Side-chain changes in a minibinder against an alkyl sulfatase C-terminal domain

The target is an alkyl sulfatase C-terminal domain-containing protein from Geodermatophilaceae, or one domain of it: MATIEECMTALQGVLGPIAAHKATQGIDRTVSCRFPDLGQAVLGRLHDGTFSDLKAVEVADMPRADVRLTMDSDVLLAMTDGQLSFPKAMLAGKVKVEAPLKDMFRLRSAF

The starting binder has 79 residues: SADFLAAPFFAAIMAKDLDKKTLKEGVKNLKSLIKEAKDPQEKEILKKFLKLFKKIVKEGGYTEQEILDEIKKILKNYN

This is the structural model for those sequences.
């Protein structure tokens, strides 16, 4: 179980390179990542080649984002340590992704 | 268009290093997602993914490109 501050740092490490990828140029989407084990979420924005405007919120106060991720905090840390790949985590149901189908095709190249 | 529970779709597109055990977990996860899905079109798409994953697990030997081609066929009839 990680702190929300550790999750914000880890999400920047995971999503920052994706935001900077050539295939995602011109994308402007709000992002939320909900951590059920913490009862908290991180909000942010993919825009201008960056993942920025990060803010921690309680899940009860969380607005609806364009791209919505759900995972436990230890799953996120395992991905930053290289112990778990994002595709394997998604396939195993450890990471849930809710997004418009068209956006998922664009993001494929960045992973 | 509608929100989509897209994790299995995204994982299947990136199937470069997926092994049989992980794909079997994907089958279980797809069954759960089908029960959770509220939109009939999303549910139908997820059922087609379930059939594809079961076939890949049973037959083996699919390349990354072959899996992508099958996914594109499933999605061709939906916008």
């Amino acid at each position: 179980m990680a702190t929300i501050e550790e999750c914000m740092t880890a999400l920047q490490g995971v999503l920052g390179p994706i935001a900077a990828h050539k295939a995602t140029q011109g994308i402007d989407r709000t992002v939320s990542c909900r951590f059920p084990d913490l009862g908290q979420a991180v909000l942010g924005r993919l825009h201008d080649g960056t993942f920025s405007d990060l803010k921690a919120v309680e899940v009860a106060d969380m607005p609806r984002a364009d791209v919505r991720l759900t995972m436990d905090s230890d799953v996120l840390l395992a991905m930053t340590d290289g112990q778990l790949s994002f595709p394997k985590a998604m396939l195993a149901g450890k990471v849930k992704v809710e997004a418009p189908l068209k956006d998922m095709f664009r993001l494929r190249s960045a992973f | 268009s509608a929100d989509f529970l897209a994790a299995p779709f995204f994982a299947a597109i990136m199937a470069k290093d997926l092994d049989k055990k992980t794909l079997k977990e994907g089958v279980k996860n797809l069954k759960s997602l089908i029960k959770e899905a509220k939109d009939p079109q999303e549910k139908e798409i997820l059922k087609k993914f379930l059939k594809l994953f079961k076939k890949i697990v049973k037959e083996g030997g699919y390349t990354e490109q072959e899996i992508l081609d099958e996914i594109k066929k499933i999605l061709k009839n939906y916008n």

All the structures and binding effects we discuss are predicted by computer, and none has been measured.

The site on the target runs from a helix bearing P87, K88, M90, L91 and A92, through a strand from K96 to P100, to a helical stretch bearing L101, M104 and F105. Nearby lie its R64, R68, R108 and F111, so the surface mixes hydrophobic side chains with positive charges. Each trial changes the best binder so far, which we call the parent sequence.

How does the N29V variant bind compared with the starting design? It is predicted to bind more weakly. A polar amide in the binder's second helix becomes a branched hydrocarbon, but neither version can be placed reliably on the target, so contacts cannot tell us why.

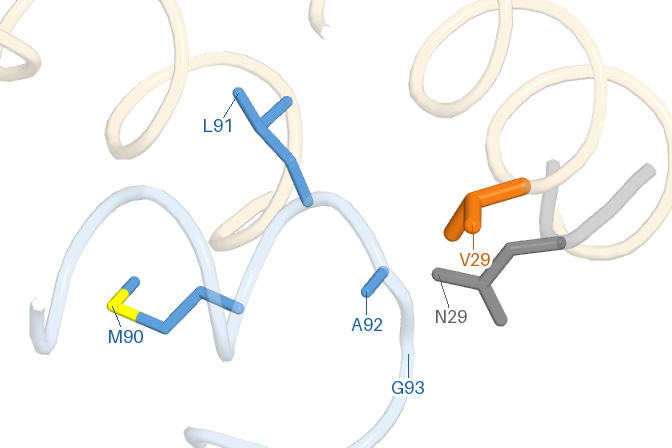
N29V near target M90, L91, A92 and G93, with the old side chain gray, the new one orange and target residues blue. In every panel, a dashed line is a polar contact in that particular model; the text follows the consensus of the predictions, so the two can differ.

Does G26A strengthen binding? No, predicted binding stays about the same. The new methyl group in the second helix rests against target L91, whereas the parent sequence has no dependable placement. That contact brings no clear gain, and glycine stays.

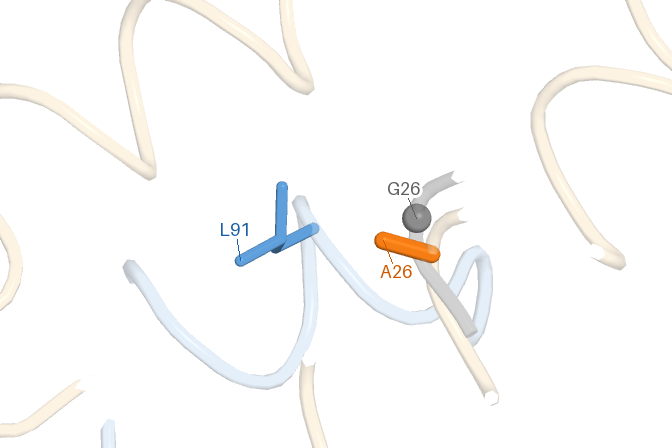
G26A beside target L91.

Does L5H weaken or strengthen binding? It strengthens it, in the prediction. The binder now settles into a defined position, with H5 in its short strand lying against target K96. Histidine may suit these charged surroundings better than the wholly hydrophobic leucine. L5H joins the parent sequence.

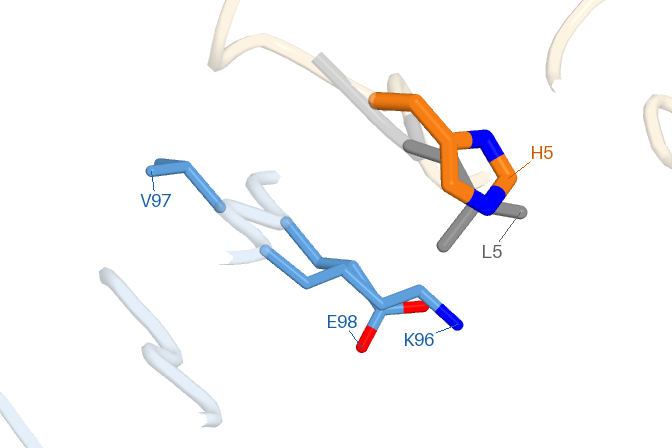
L5H with target K96, V97 and E98.

Should M14G/Y78M be carried forward? No, the pair is expected to undermine binding. In the first helix, M14 nestles against target I18, F86 and P87, while glycine only grazes P87. Near the binder's end, M78 keeps the tyrosine's contact with target F105 but loses a backbone hydrogen bond to R108. Either loss could matter.

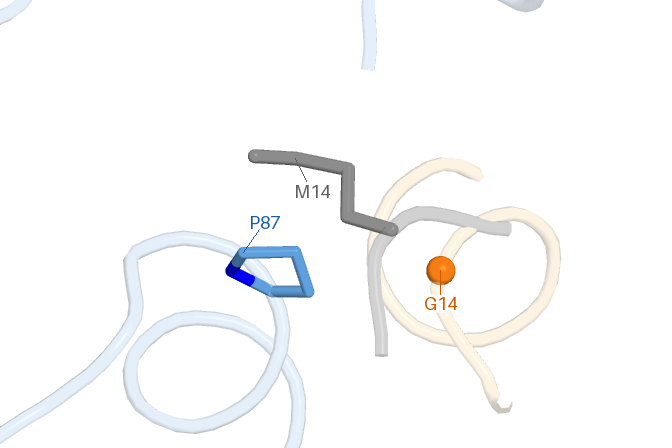
M14G near target P87, with the old binder laid onto the new pose.

How does G26V/E44K compare with the parent sequence? Its computed binding is far weaker. Before the change, G26 skims target L91 and E44, in the third helix, makes no lasting contact. Afterward the binder has no reliable position, and this trial alone cannot divide the blame.

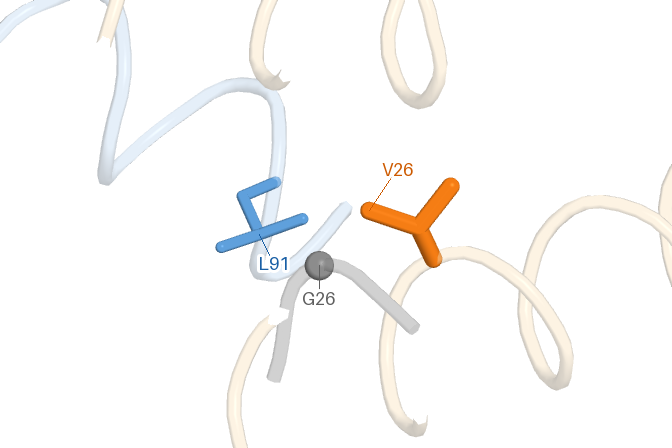
G26V beside target L91.

Does E25A/G26V strengthen binding? No, modelled binding gets far weaker. E25 in the second helix had leaned on target A92, and again the binder loses its defined placement. The two pairs share G26V, which suggests that valine is hard to accommodate in this parent sequence, though neither isolates it.

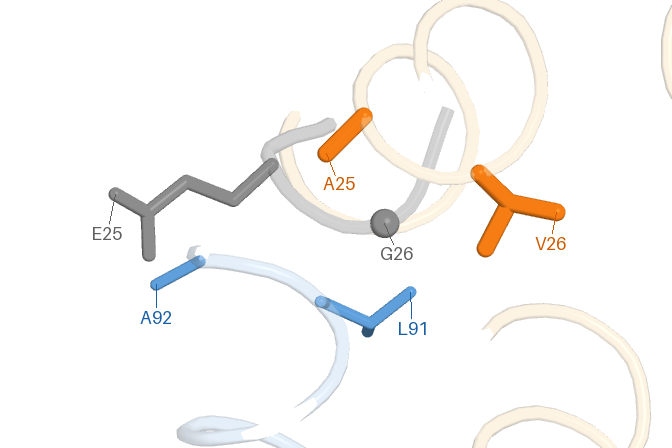
E25A/G26V with target L91 and A92.

Does S1Y/I45L weaken or strengthen binding? It weakens it, according to the model. Position 1 holds no steady contact as serine or tyrosine. In the third helix, I45 touches target F105, whereas leucine touches L101 instead. The different branching may fit less well, but the tyrosine could also contribute.

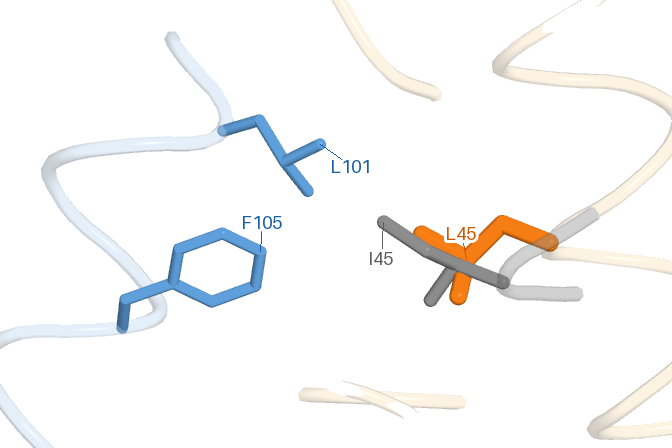
I45L with target L101 and F105.

Should I13T go into the next round? No, it is predicted to hurt binding. I13, in the first helix, sits against target F111. Threonine instead contacts target R108 and hydrogen-bonds to it, while binder F9 also reaches R108 and binder A7 leaves target M90. The new polar bonds apparently do not repay the lost hydrophobic packing.

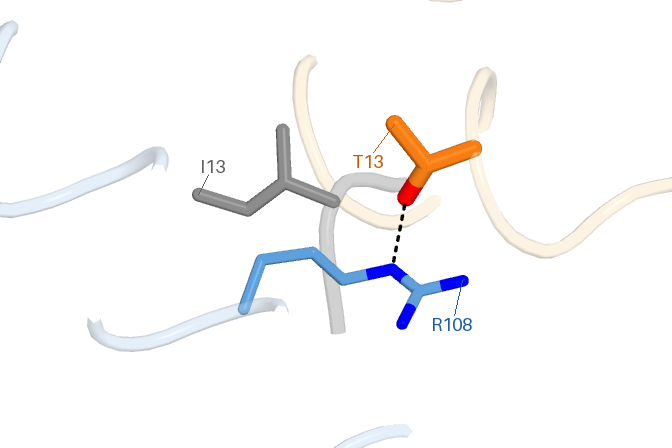
I13T near target R108, with the old binder laid onto the new pose.

How does the T22E variant bind relative to the parent sequence? It is predicted to bind far more tightly. T22, in the second helix, touches target K88 and L91. Glutamate keeps the K88 contact and adds a salt bridge to it, a likely source of the gain. The wider interface shifts too: binder S1, M14 and Y78 pick up target K102, K88 and L101 respectively, while binder A7 and A11 lose their packing against M90 and L91. We keep T22E.

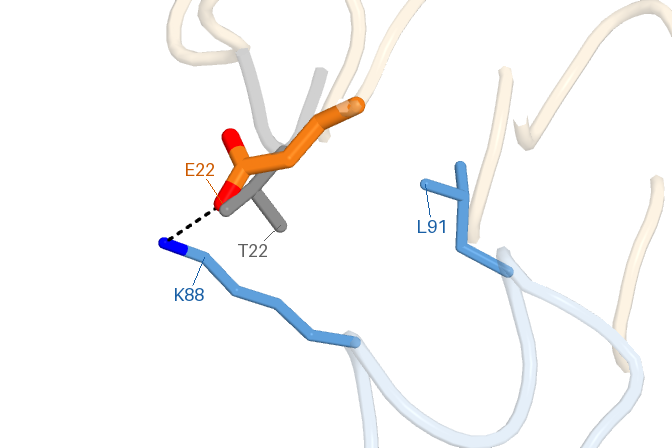
T22E with target K88 and L91.

Does Q41E strengthen binding? No, computed binding hardly moves. Neither side chain at this third-helix position engages the target steadily, and binder Y78 slips off target L101. An extra negative charge seems to offer little without a partner, and Q41 stays.

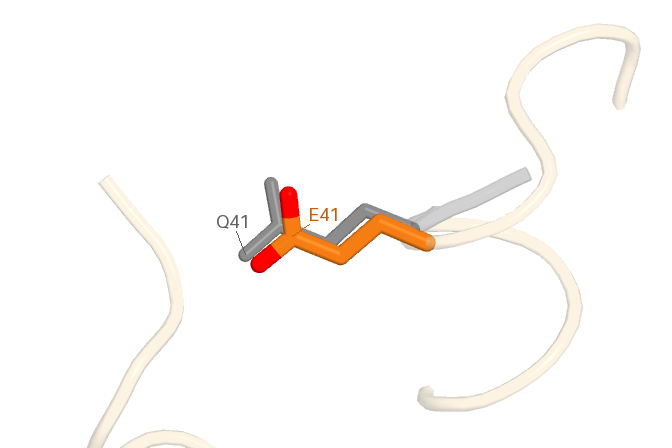
Q41E, with no target residue close enough to draw.

Does E44K on its own weaken or strengthen binding? Neither, as the prediction holds steady, and we leave it out. Both glutamate and lysine stay clear of the interface. This points further toward valine as the trouble in G26V/E44K, although the parent sequence has since changed.

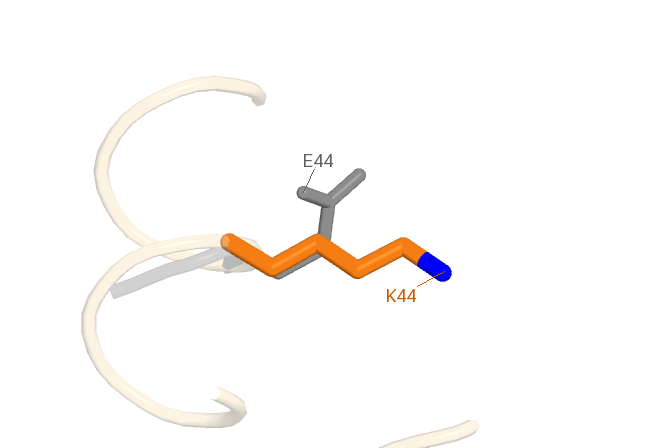
E44K, with no target residue near enough to show.

Should L23A/G26V be carried forward? Yes, the pair is expected to boost binding. V26 now presses against target L91, which glycine only brushed, while position 23 has no steady target contact either way. Binder A7 regains target M90 and binder F10 gains M104. In exchange, binder M14 and E25 lose target K88 and A92, and N29 loses its hydrogen bond to the backbone of target M90.

Perhaps trimming L23, about one helical turn away, makes room for valine, or perhaps the E22 salt bridge now steadies the helix. We cannot separate these possibilities, and both changes enter the parent sequence together.

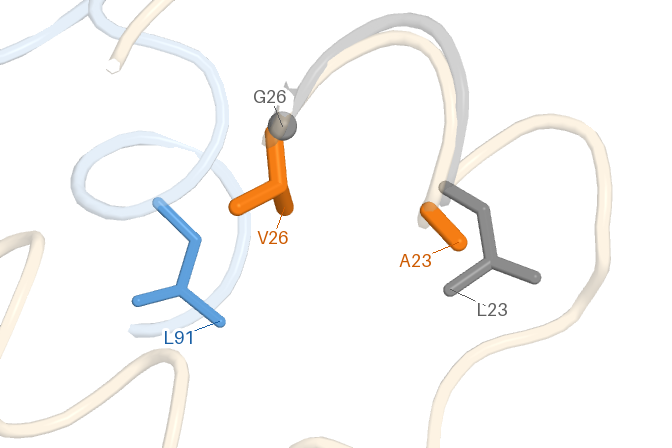
L23A/G26V with target L91.

How does the S1E variant compare? Its predicted binding is much the same. The terminal serine lightly meets target P100, L101 and K102. Glutamate rests on P100 and forms a salt bridge with target R29, and binder E36 pairs with target K96. These bridges bring no evident benefit, possibly because water competes for exposed charges. S1 stays.

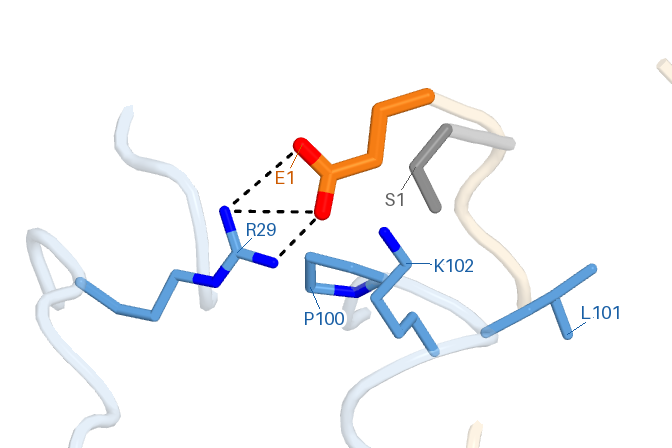
S1E with target R29, P100, L101 and K102.

Does F4Y weaken or strengthen binding? It weakens it in the model. With either ring, this strand residue makes a backbone hydrogen bond with target A99 and lies against L101. The contacts do not explain the result, though the added hydroxyl may be costly in hydrophobic surroundings.

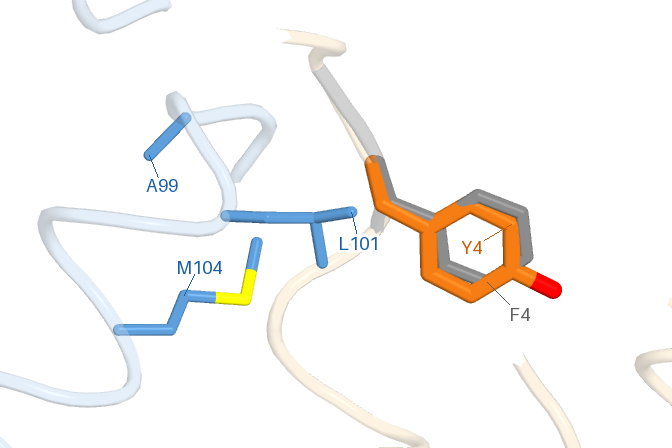
F4Y with target A99, L101 and M104.

Should A11I/N29K go into the next round? No, it is predicted to undermine binding severely. A11, in the first helix, just reaches target L91, while N29 hydrogen-bonds to the L91 backbone and fits against target A92 and G93. The variant cannot be placed with confidence. Isoleucine may crowd the interface, lysine may be unable to replace the short amide, or both.

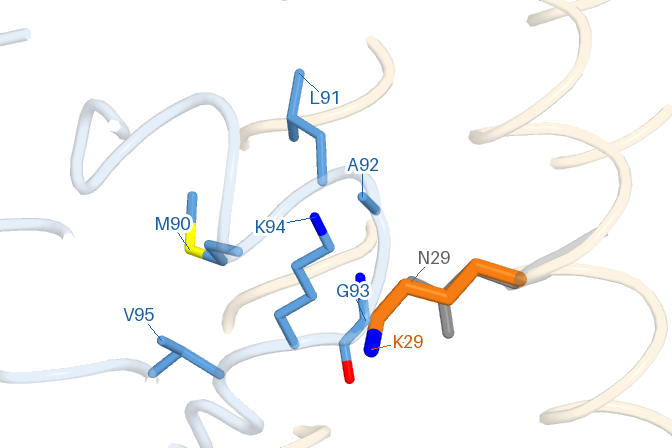
N29K near target M90 through V95, with the variant laid onto the earlier design's pose.

Does E22D strengthen binding? No, computed binding gets far weaker. Aspartate keeps the salt bridge to target K88 but, being one carbon shorter, no longer packs against it. Binder A2 also loses its backbone hydrogen bond with target L101, and binder D3 and F10 lose target A99 and M104. Reach seems to matter here as well as charge.

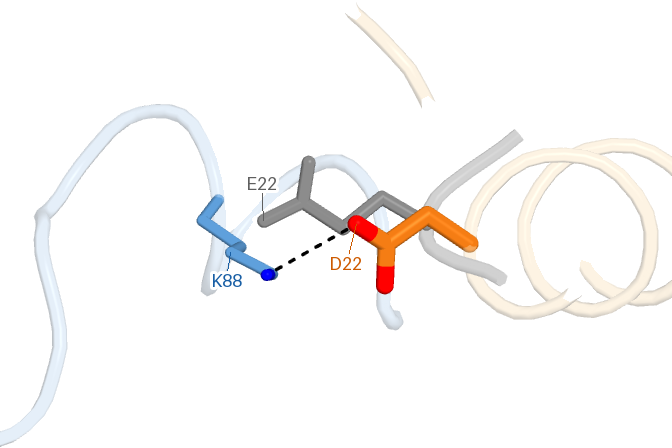
E22D beside target K88.

The best design carries L5H/T22E/L23A/G26V and is predicted to bind far better than the start, with a confidently modelled interface: SADFHAAPFFAAIMAKDLDKKEAKEVVKNLKSLIKEAKDPQEKEILKKFLKLFKKIVKEGGYTEQEILDEIKKILKNYN

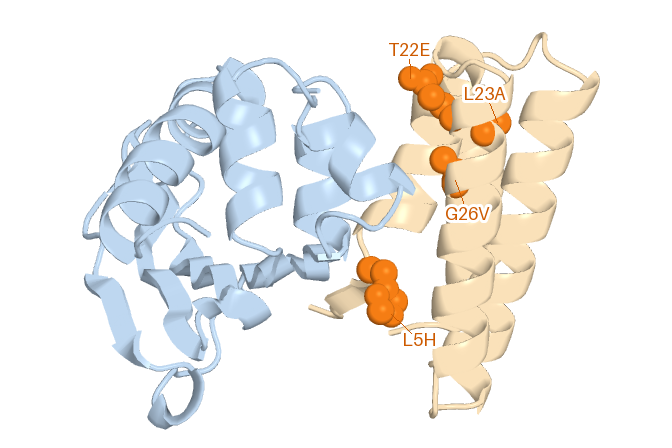
The final complex, with the target pale blue, the binder pale orange and the side chains changed by L5H/T22E/L23A/G26V as orange spheres.

What, then, does this target want from a binder? The predictions favor backbone pairing along its strand, with binder A2, F4 and A6 bonding to target L101, A99 and V97, and an acidic D3 meeting target R64 and R68. They prefer histidine to leucine at position 5, although H5 is not among the final contacts.

Hydrophobic side chains carry much of the modelled interface. Binder F10 reaches target M90, M104, L107 and F111, while binder F9, L68, I71 and L75 gather around target F105. Binder M14, L18 and V26 cover target L91, with valine favored only alongside A23 and E22. The polar partners are specific: a full-length glutamate at 22 for target K88, E64 for target R108, and N29 for the backbone of target L91.

The predictions argue against shortening E22 or adding polarity at F4 or I13 and, less certainly because the changes came in pairs, against stripping M14 or enlarging A11 and N29. New charges at positions 1, 41 and 44 offer little expected gain.